Designing a minibinder against a DUF6980 domain-containing protein

The target is a DUF6980 domain-containing protein from Alphaproteobacteria, possibly just one domain of it. Its site consists of a strand available for backbone pairing, together with a neighbouring strand, a helix and several loops.

Target sequence: MNEKREFCLSERCHLTRSNSGAGHDTRFDEYFIPMDAHGVVRQQLFFCLWCGAKLPVSHRDEWFDKLEAMGIDPMHQDVPEEFKTDVWRTKKS

The starting minibinder, 67 residues long: SIYKIVKKYFSGPLSVDINFEFDENGNPYLLIKVFDKKSGRPKGYLLYSMKLEEVIEEKKFKPKYYQ

Backbone model:
């Protein structure tokens, strides 16, 4: 298994640059291209458009599973600060 | 637009992810994943046939607030 799920995040890859046009949701580690002016509709990315490297698999399901196990419903409750960024999935526990 | 199509099936502020796919017969369709805008909770999906130019499948997920 390729352990470098963030390999497209190198300082030399265009995907990680602010002018790439790609978006990154750090909570879920999802990459996308906004498809409308408001950024509400997005094309999901599975591979980097510039280097071809495989992008990380989304952590969205795990995010909700962990909050559910903690008894937190993010639809109606604020989530812990670590769940607002990548800390919940990168923090050594 | 895709957002207008989605608003026919889902209410509230939404976020939408799309994927272009082909069925077993090679017909193109869009898998339209719908999320609550604020929380990111999956609300469901639509399959939109590019050939027929219409939604051919709709699924709404149940809320998990009563587990």

All structures and effects here come from computer prediction, and none has been checked by experiment. Each mutant is made from the working design, the best so far, and compared with it. Replaced residues always belong to the binder.

1. What follows from changing aspartate 17 to arginine, lysine 33 to leucine, serine 39 to threonine and tyrosine 65 to aspartate? Asp17 forms a salt bridge with target Arg42, Lys33 hydrogen-bonds to target Gln44, and Ser39 and Tyr65 lie by target Met75 and Asp73. The modelled interface deteriorates sharply, leaving no reliable pose. Repulsion between the new arginine and Arg42 may contribute.

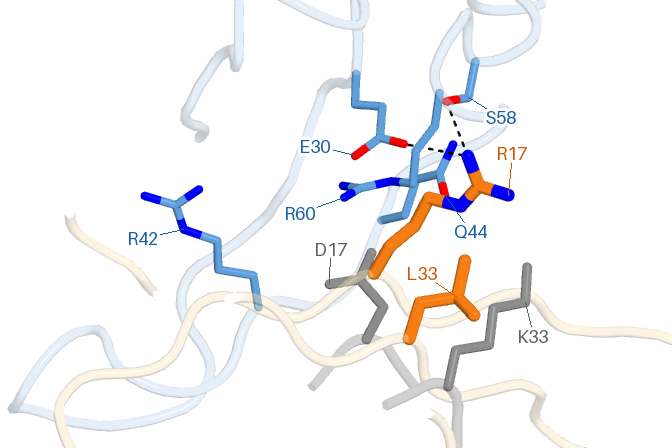
Aspartate 17 to arginine and lysine 33 to leucine, with old side chains gray, new ones orange, and target residues, including Glu30, Arg42 and Gln44, blue. In every panel, a dashed line is a polar contact in that particular model; some don't hold up in repeat predictions, and the text doesn't count them.

2. How about aspartate 17 to phenylalanine, asparagine 19 to aspartate, lysine 33 to tyrosine and serine 39 to glycine? On the target, Asp17 pairs with Arg42, Asn19 and Lys33 hydrogen-bond to Gln44, and Ser39 touches Met75. The predicted effect is strongly negative. The binder's placement becomes uncertain, perhaps because several polar contacts are disturbed together.

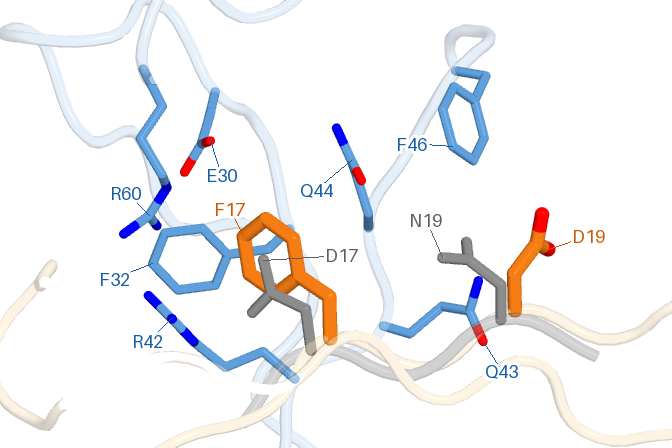
Aspartate 17 to phenylalanine and asparagine 19 to aspartate, near target Arg42, Gln44 and Phe46.

3. What comes of tyrosine 3 to aspartate, asparagine 19 to serine, lysine 33 to methionine and tyrosine 65 to arginine? Tyr3, in the first helix, covers target Val40 and Val41, Asn19 and Lys33 meet target Gln44, and Tyr65 grazes target Asp73. The modelled interface deteriorates greatly, and no dependable arrangement emerges. A charge beside two nonpolar valines is one possible cause.

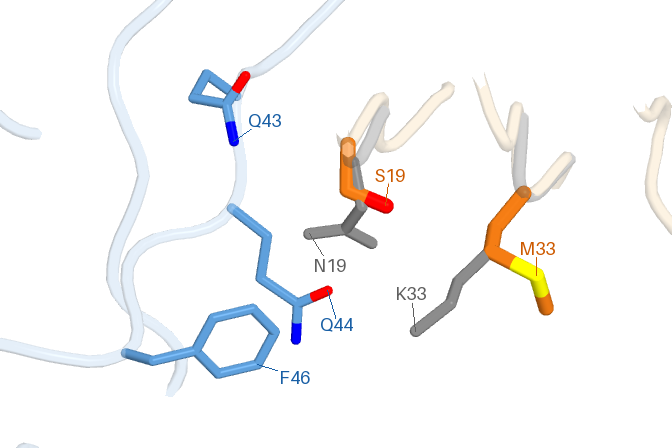
Asparagine 19 to serine and lysine 33 to methionine, overlaid on the earlier pose by target Gln44 and Phe46.

4. What does phenylalanine 35 to proline do? This second-strand ring rests against target Arg60. The predicted effect is large and negative, with no trustworthy pose. Proline lacks an amide hydrogen and restricts the backbone, so it probably distorts the strand.

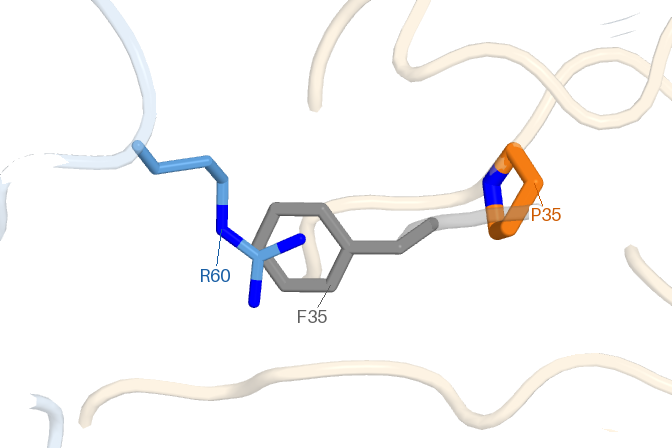
Phenylalanine 35 to proline, overlaid on the earlier pose by target Arg60.

5. How does phenylalanine 35 to leucine fare at that same contact with target Arg60? The modelled interface is essentially unchanged, and Phe35 stays. Leucine also lies against Arg60, which gains a salt bridge from binder Asp17. A sizeable nonpolar side chain seems sufficient here, aromatic or not.

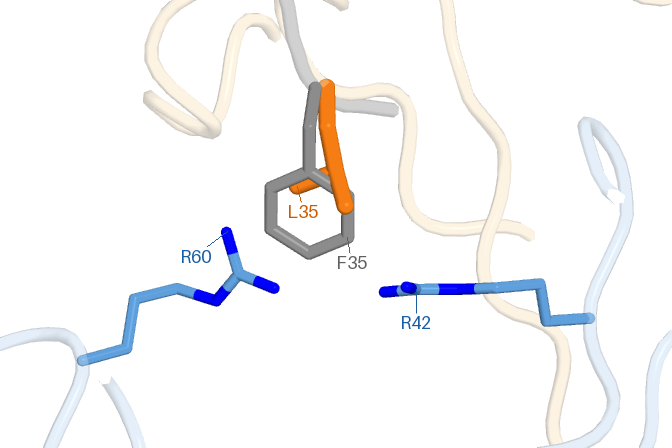
Phenylalanine 35 to leucine, with target Arg42 and Arg60.

6. What results from isoleucine 2 to leucine, isoleucine 18 to alanine, aspartate 36 to glutamate and serine 39 to alanine? Ile2 touches target Val41, Ile18 pairs with the target strand and leans on its Gln43, and Asp36 and Ser39 sit by target Met75. The modelled interface deteriorates, and the pose is doubtful. Alanine 18 offers less packing and favors strands less, which may be part of the reason.

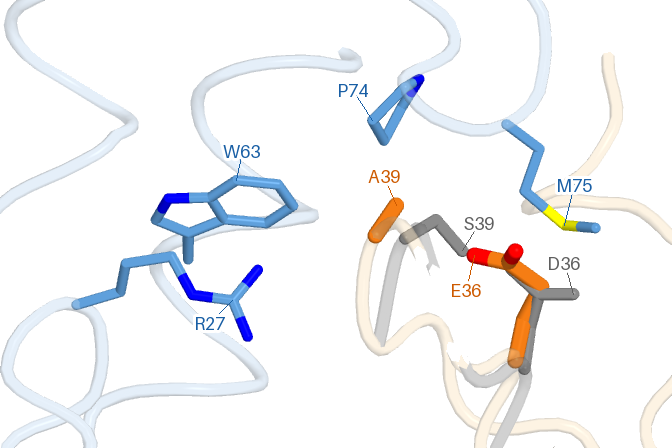
Serine 39 to alanine and aspartate 36 to glutamate, near target Pro74 and Met75.

7. What does lysine 33 to tyrosine do alone? Lys33 reaches from the second strand to hydrogen-bond with target Gln44. The predicted effect is strongly negative, so the starting sequence remains the working design. A rigid ring may fit poorly where a flexible, charged chain lay, but there is no reliable pose to show this.

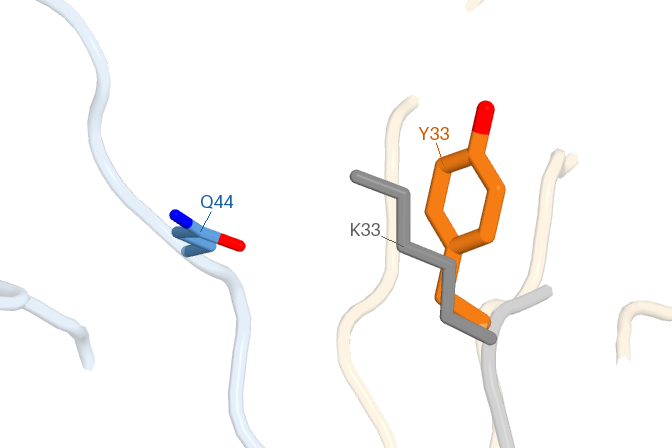
Lysine 33 to tyrosine, beside target Gln44.

8. What about aspartate 17 to tyrosine? In the first strand, Asp17 bridges to target Arg42 but also sits near the like charge of target Glu30. The modelled interface improves greatly, and this mutant becomes the working design. Tyr17 hydrogen-bonds to Glu30 and nestles against target Glu30, Phe32, Arg42 and Gln44. Relief of repulsion and broader packing apparently outweigh losing the salt bridge and binder Ile18's hydrogen bonds to target Gln43 and Gln44.

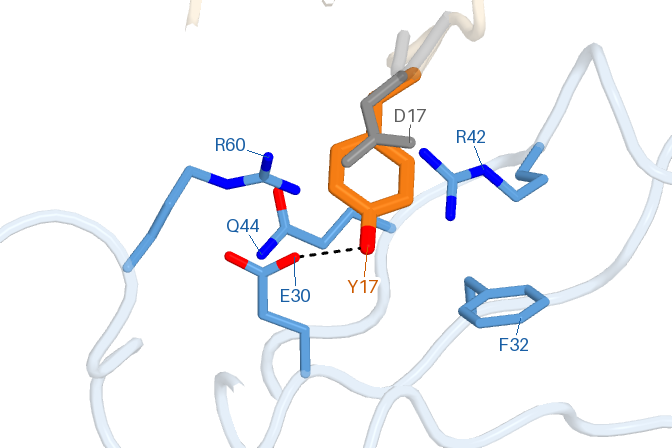
Aspartate 17 to tyrosine, among target Glu30, Phe32, Arg42 and Gln44.

9. How does lysine 38 to arginine turn out? This loop lysine only brushes target Arg27. The predicted effect is neutral, and Lys38 is retained. Arginine hydrogen-bonds to the backbone of target Pro74 and Met75, but such bonds may do little more than replace bonds to water.

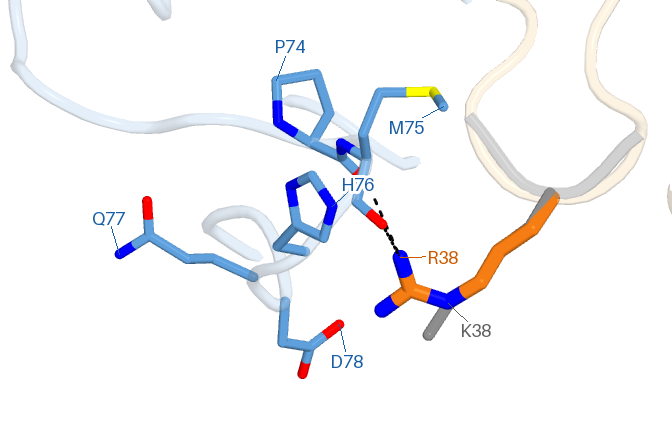
Lysine 38 to arginine, near target Pro74 and Met75.

10. What happens with valine 16 to isoleucine? Val16 makes backbone hydrogen bonds with target Val40 and Arg42 and touches target Val41. The modelled interface holds steady, so Val16 stays. Isoleucine keeps these contacts and adds packing against Val40. Both residues suit a strand, and the backbone pairing probably matters more than the extra carbon.

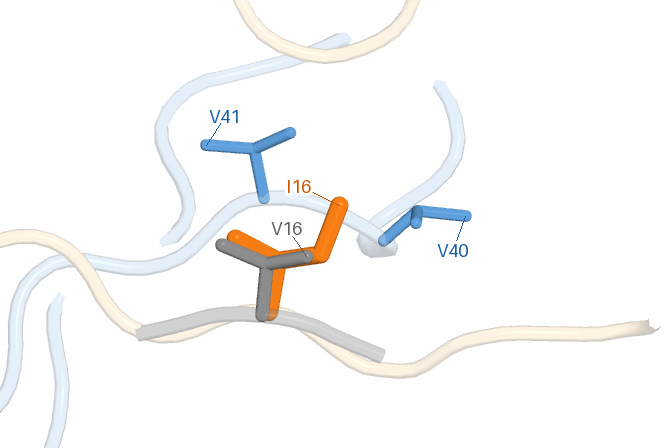
Valine 16 to isoleucine, with target Val40 and Val41.

11. What follows from tyrosine 17 to arginine, isoleucine 18 to methionine, asparagine 19 to glutamate and tyrosine 66 to phenylalanine? The first three line the target strand from Val41 to Gln44, while Tyr66 scarcely reaches target Glu68. The modelled interface deteriorates severely, with no settled pose. Altering three consecutive residues of the pairing strand is the likely cause, though their shares cannot be separated.

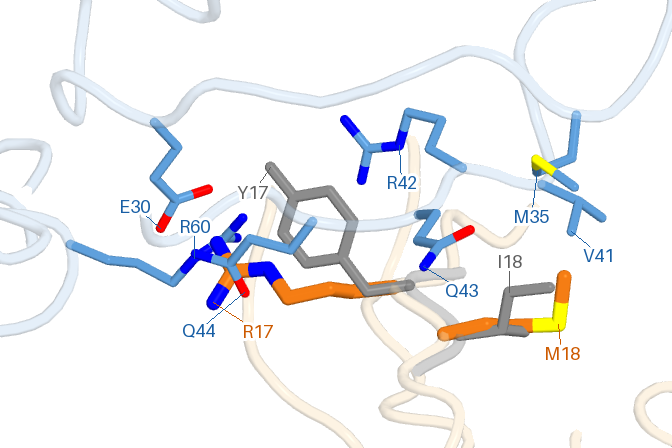
Tyrosine 17 to arginine and isoleucine 18 to methionine, overlaid on the earlier pose by target Glu30, Val41 and Arg42.

12. What does tyrosine 17 to arginine do by itself? The tyrosine bonds to target Glu30 and lies against target Phe32, Arg42 and Gln44. The predicted effect is strongly negative, and the binder cannot be placed with confidence. Although arginine could pair with Glu30, it gives up the ring and is probably repelled by Arg42. This replacement alone could account for the previous result.

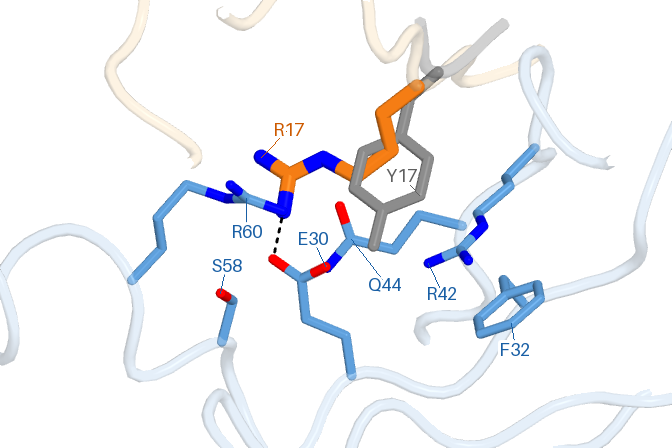
Tyrosine 17 to arginine, among target Glu30, Phe32, Arg42 and Arg60.

13. And tyrosine 17 to phenylalanine, at the residue whose hydroxyl meets target Glu30? The modelled interface deteriorates, though less than with arginine, and Tyr17 stays. The ring still contacts target Glu30, Phe32, Arg42 and Gln44, but the hydrogen bond is gone. The ring thus appears to hold the pose, with the hydroxyl adding a contribution of its own.

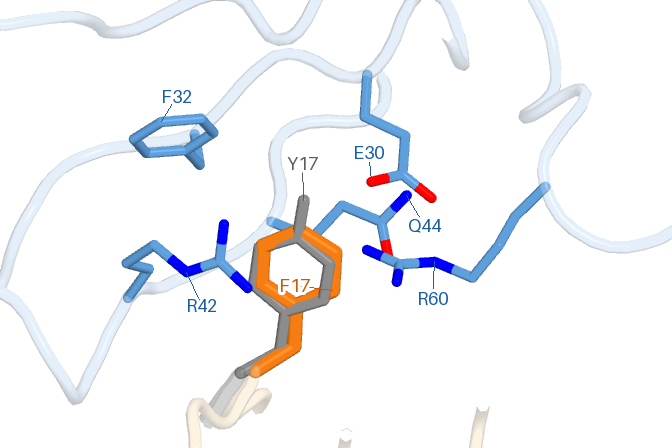
Tyrosine 17 to phenylalanine, among target Glu30, Phe32, Arg42 and Gln44.

14. What comes of leucine 14 to tryptophan, valine 16 to tryptophan, tyrosine 17 to aspartate and asparagine 19 to histidine? On the target, Leu14 grazes Val40, Val16 pairs with Val40 and Arg42, Tyr17 bonds to Glu30, and Asn19 bonds to the Gln44 backbone. A large negative effect is predicted, without a credible pose. Aspartate presumably undoes the earlier gain, and two tryptophans may crowd the strand.

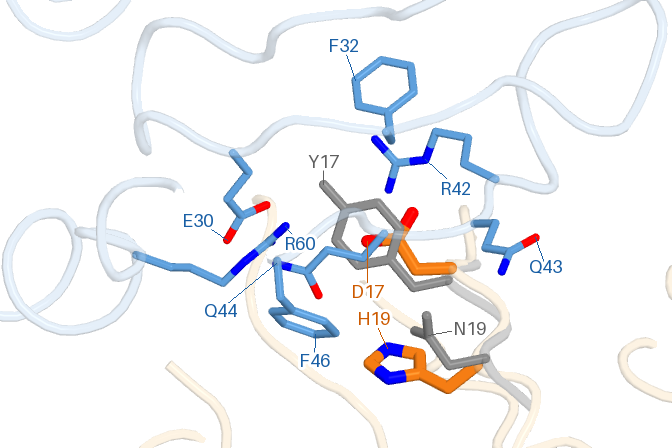
Tyrosine 17 to aspartate and asparagine 19 to histidine, overlaid on the earlier pose by target Glu30, Arg42 and Gln44.

15. How does serine 15 to tyrosine fare? This first-strand serine lightly touches target Val40 and Arg42. The predicted effect is positive, and Tyr15 joins the working design. Its ring lies against both residues and its hydroxyl bonds to target Arg60, while the backbone of binder Lys38 and Ser39 gains bonds to target Arg27. Filling this space seems to outweigh losing binder Asn19's bond to target Gln44.

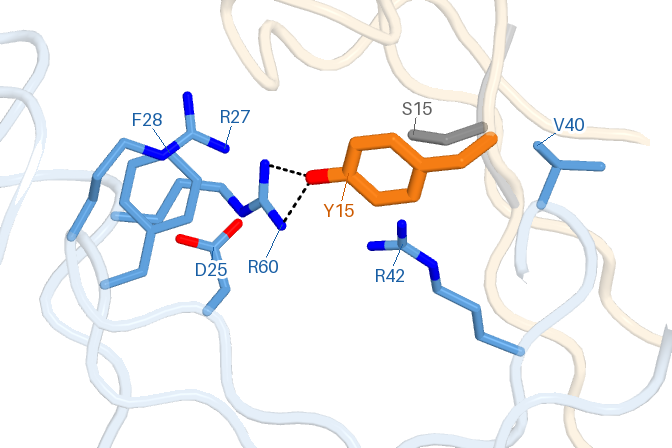
Serine 15 to tyrosine, with target Val40, Arg42 and Arg60.

16. What about tyrosine 65 to methionine? Near the binder's end, Tyr65 skims target Asp73 and His76. The modelled interface is about the same, and the replacement is not kept. Methionine finds no lasting contact, and binder Lys64 loses its salt bridge to target Glu68, suggesting that this tail contributes little.

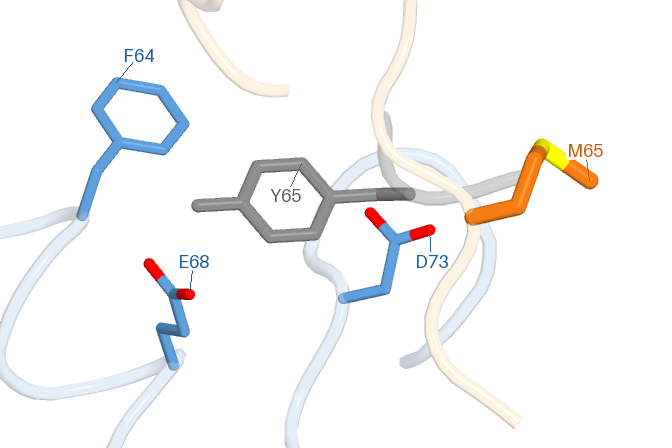
Tyrosine 65 to methionine, near target Phe64, Glu68 and Asp73.

17. What results from tyrosine 15 to histidine, phenylalanine 35 to alanine, aspartate 36 to methionine and tyrosine 65 to lysine? Tyr15 and Phe35 both contact target Arg60, Asp36 rests on target Met75, and Tyr65 skims target Asp73. The modelled interface deteriorates sharply, and its geometry becomes uncertain. Shrinking two partners of Arg60 at once is a plausible explanation.

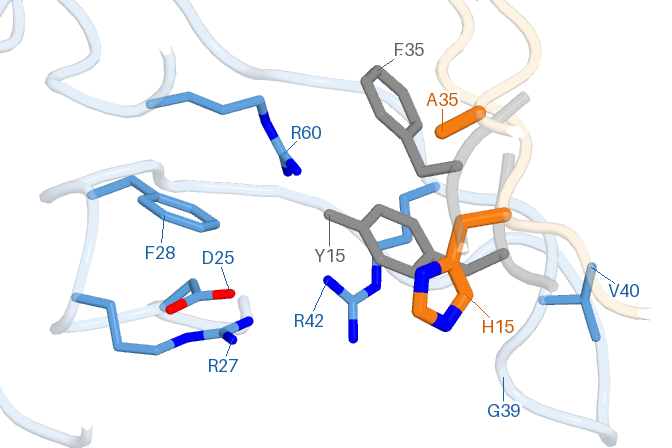
Tyrosine 15 to histidine and phenylalanine 35 to alanine, with target Val40, Arg42 and Arg60.

18. What happens with tyrosine 17 to glutamine, phenylalanine 35 to asparagine, glycine 40 to aspartate and tyrosine 65 to histidine? Tyr17 spans target Glu30, Phe32, Arg42 and Gln44, Phe35 and the Gly40 backbone meet target Arg60, and Tyr65 is peripheral. The predicted effect is strongly negative. Gln17 keeps the Glu30 bond but no longer covers Phe32 or Gln44, and Asn35 hardly reaches Arg60. Lost packing probably outweighs Asp40's new salt bridge with target Arg27.

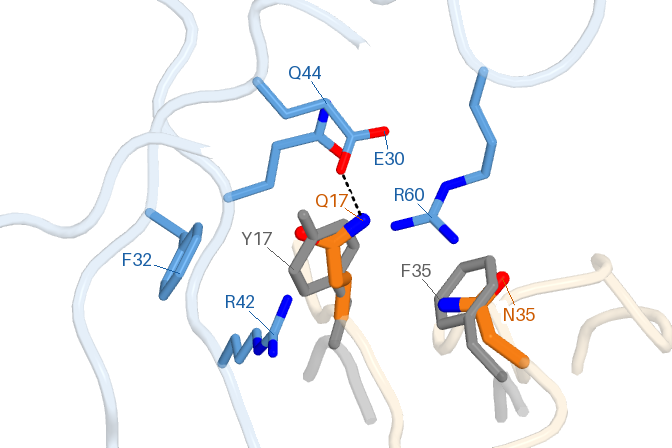
Tyrosine 17 to glutamine and phenylalanine 35 to asparagine, with target Glu30, Phe32 and Arg60.

19. What follows from isoleucine 18 to valine, lysine 37 to leucine, glycine 40 to serine and tyrosine 65 to methionine? On the target, Ile18 touches Val41 and pairs with Arg42, Lys37 touches Val40, Gly40 bonds to Arg60, and Tyr65 skims Asp73. The modelled interface improves, and all four replacements are kept. Val18 preserves the backbone pairing, while Leu37 and Met65 make little or no contact. Ser40 retains the Arg60 bond, hydrogen-bonds to target Arg27 and rests against target Phe28. These additions may explain the gain, but no mutant isolates them.

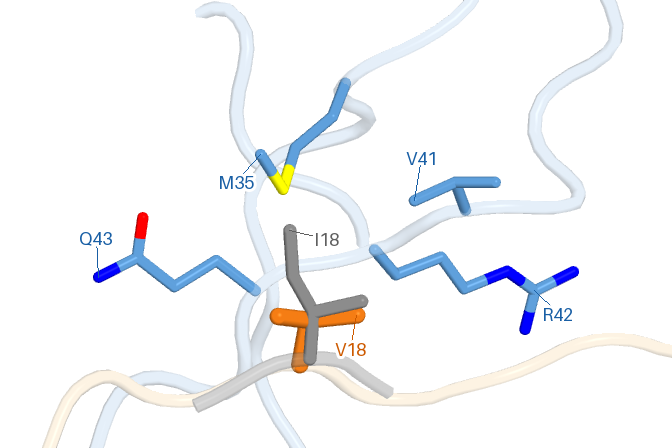
Isoleucine 18 to valine, with target Met35, Val41, Arg42 and Gln43.

This mutant is the best design overall, with a modelled interface far better than the start. It carries Tyr15, Tyr17, Val18, Leu37, Ser40 and Met65.

Final sequence: SIYKIVKKYFSGPLYVYVNFEFDENGNPYLLIKVFDLKSSRPKGYLLYSMKLEEVIEEKKFKPKMYQ

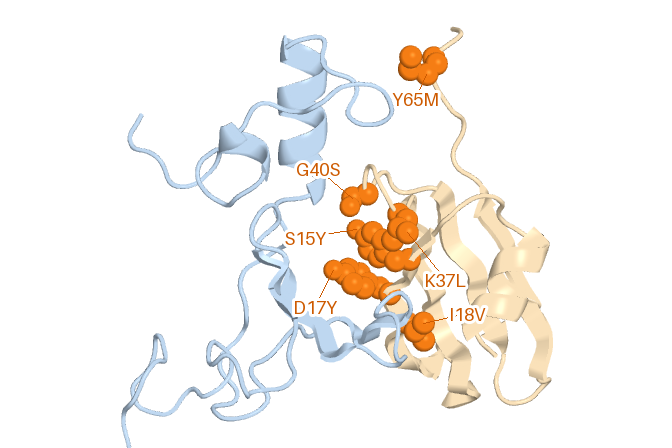
The final complex, with the target pale blue, the binder pale orange and side chains that differ from the start as orange spheres.

The predictions favor a binder strand whose positions 16 and 18 pair with the backbone of target Val40 and Arg42, with valine or isoleucine at each. Beside them, they favor tyrosines that combine packing with a hydrogen bond: Tyr17 toward target Glu30 and Phe32, and Tyr15 toward target Arg60, both lying against target Arg42.

Around this core, binder Ile2 and Tyr3 cover the target's Val40 and Val41, and position 35 suits phenylalanine or leucine against target Arg60. Binder residues 36 and 39 to 42 add contacts with target Arg27, Phe28, Phe64 and Met75, with serine a reasonable but unproven choice at 40. Position 65 appears to matter little.

In the binder, the predictions disfavor a charge or a missing hydroxyl at 17, proline at 35 and tyrosine in place of Lys33. Less certainly, they also disfavor trading the packed rings for smaller side chains, even when new polar contacts form.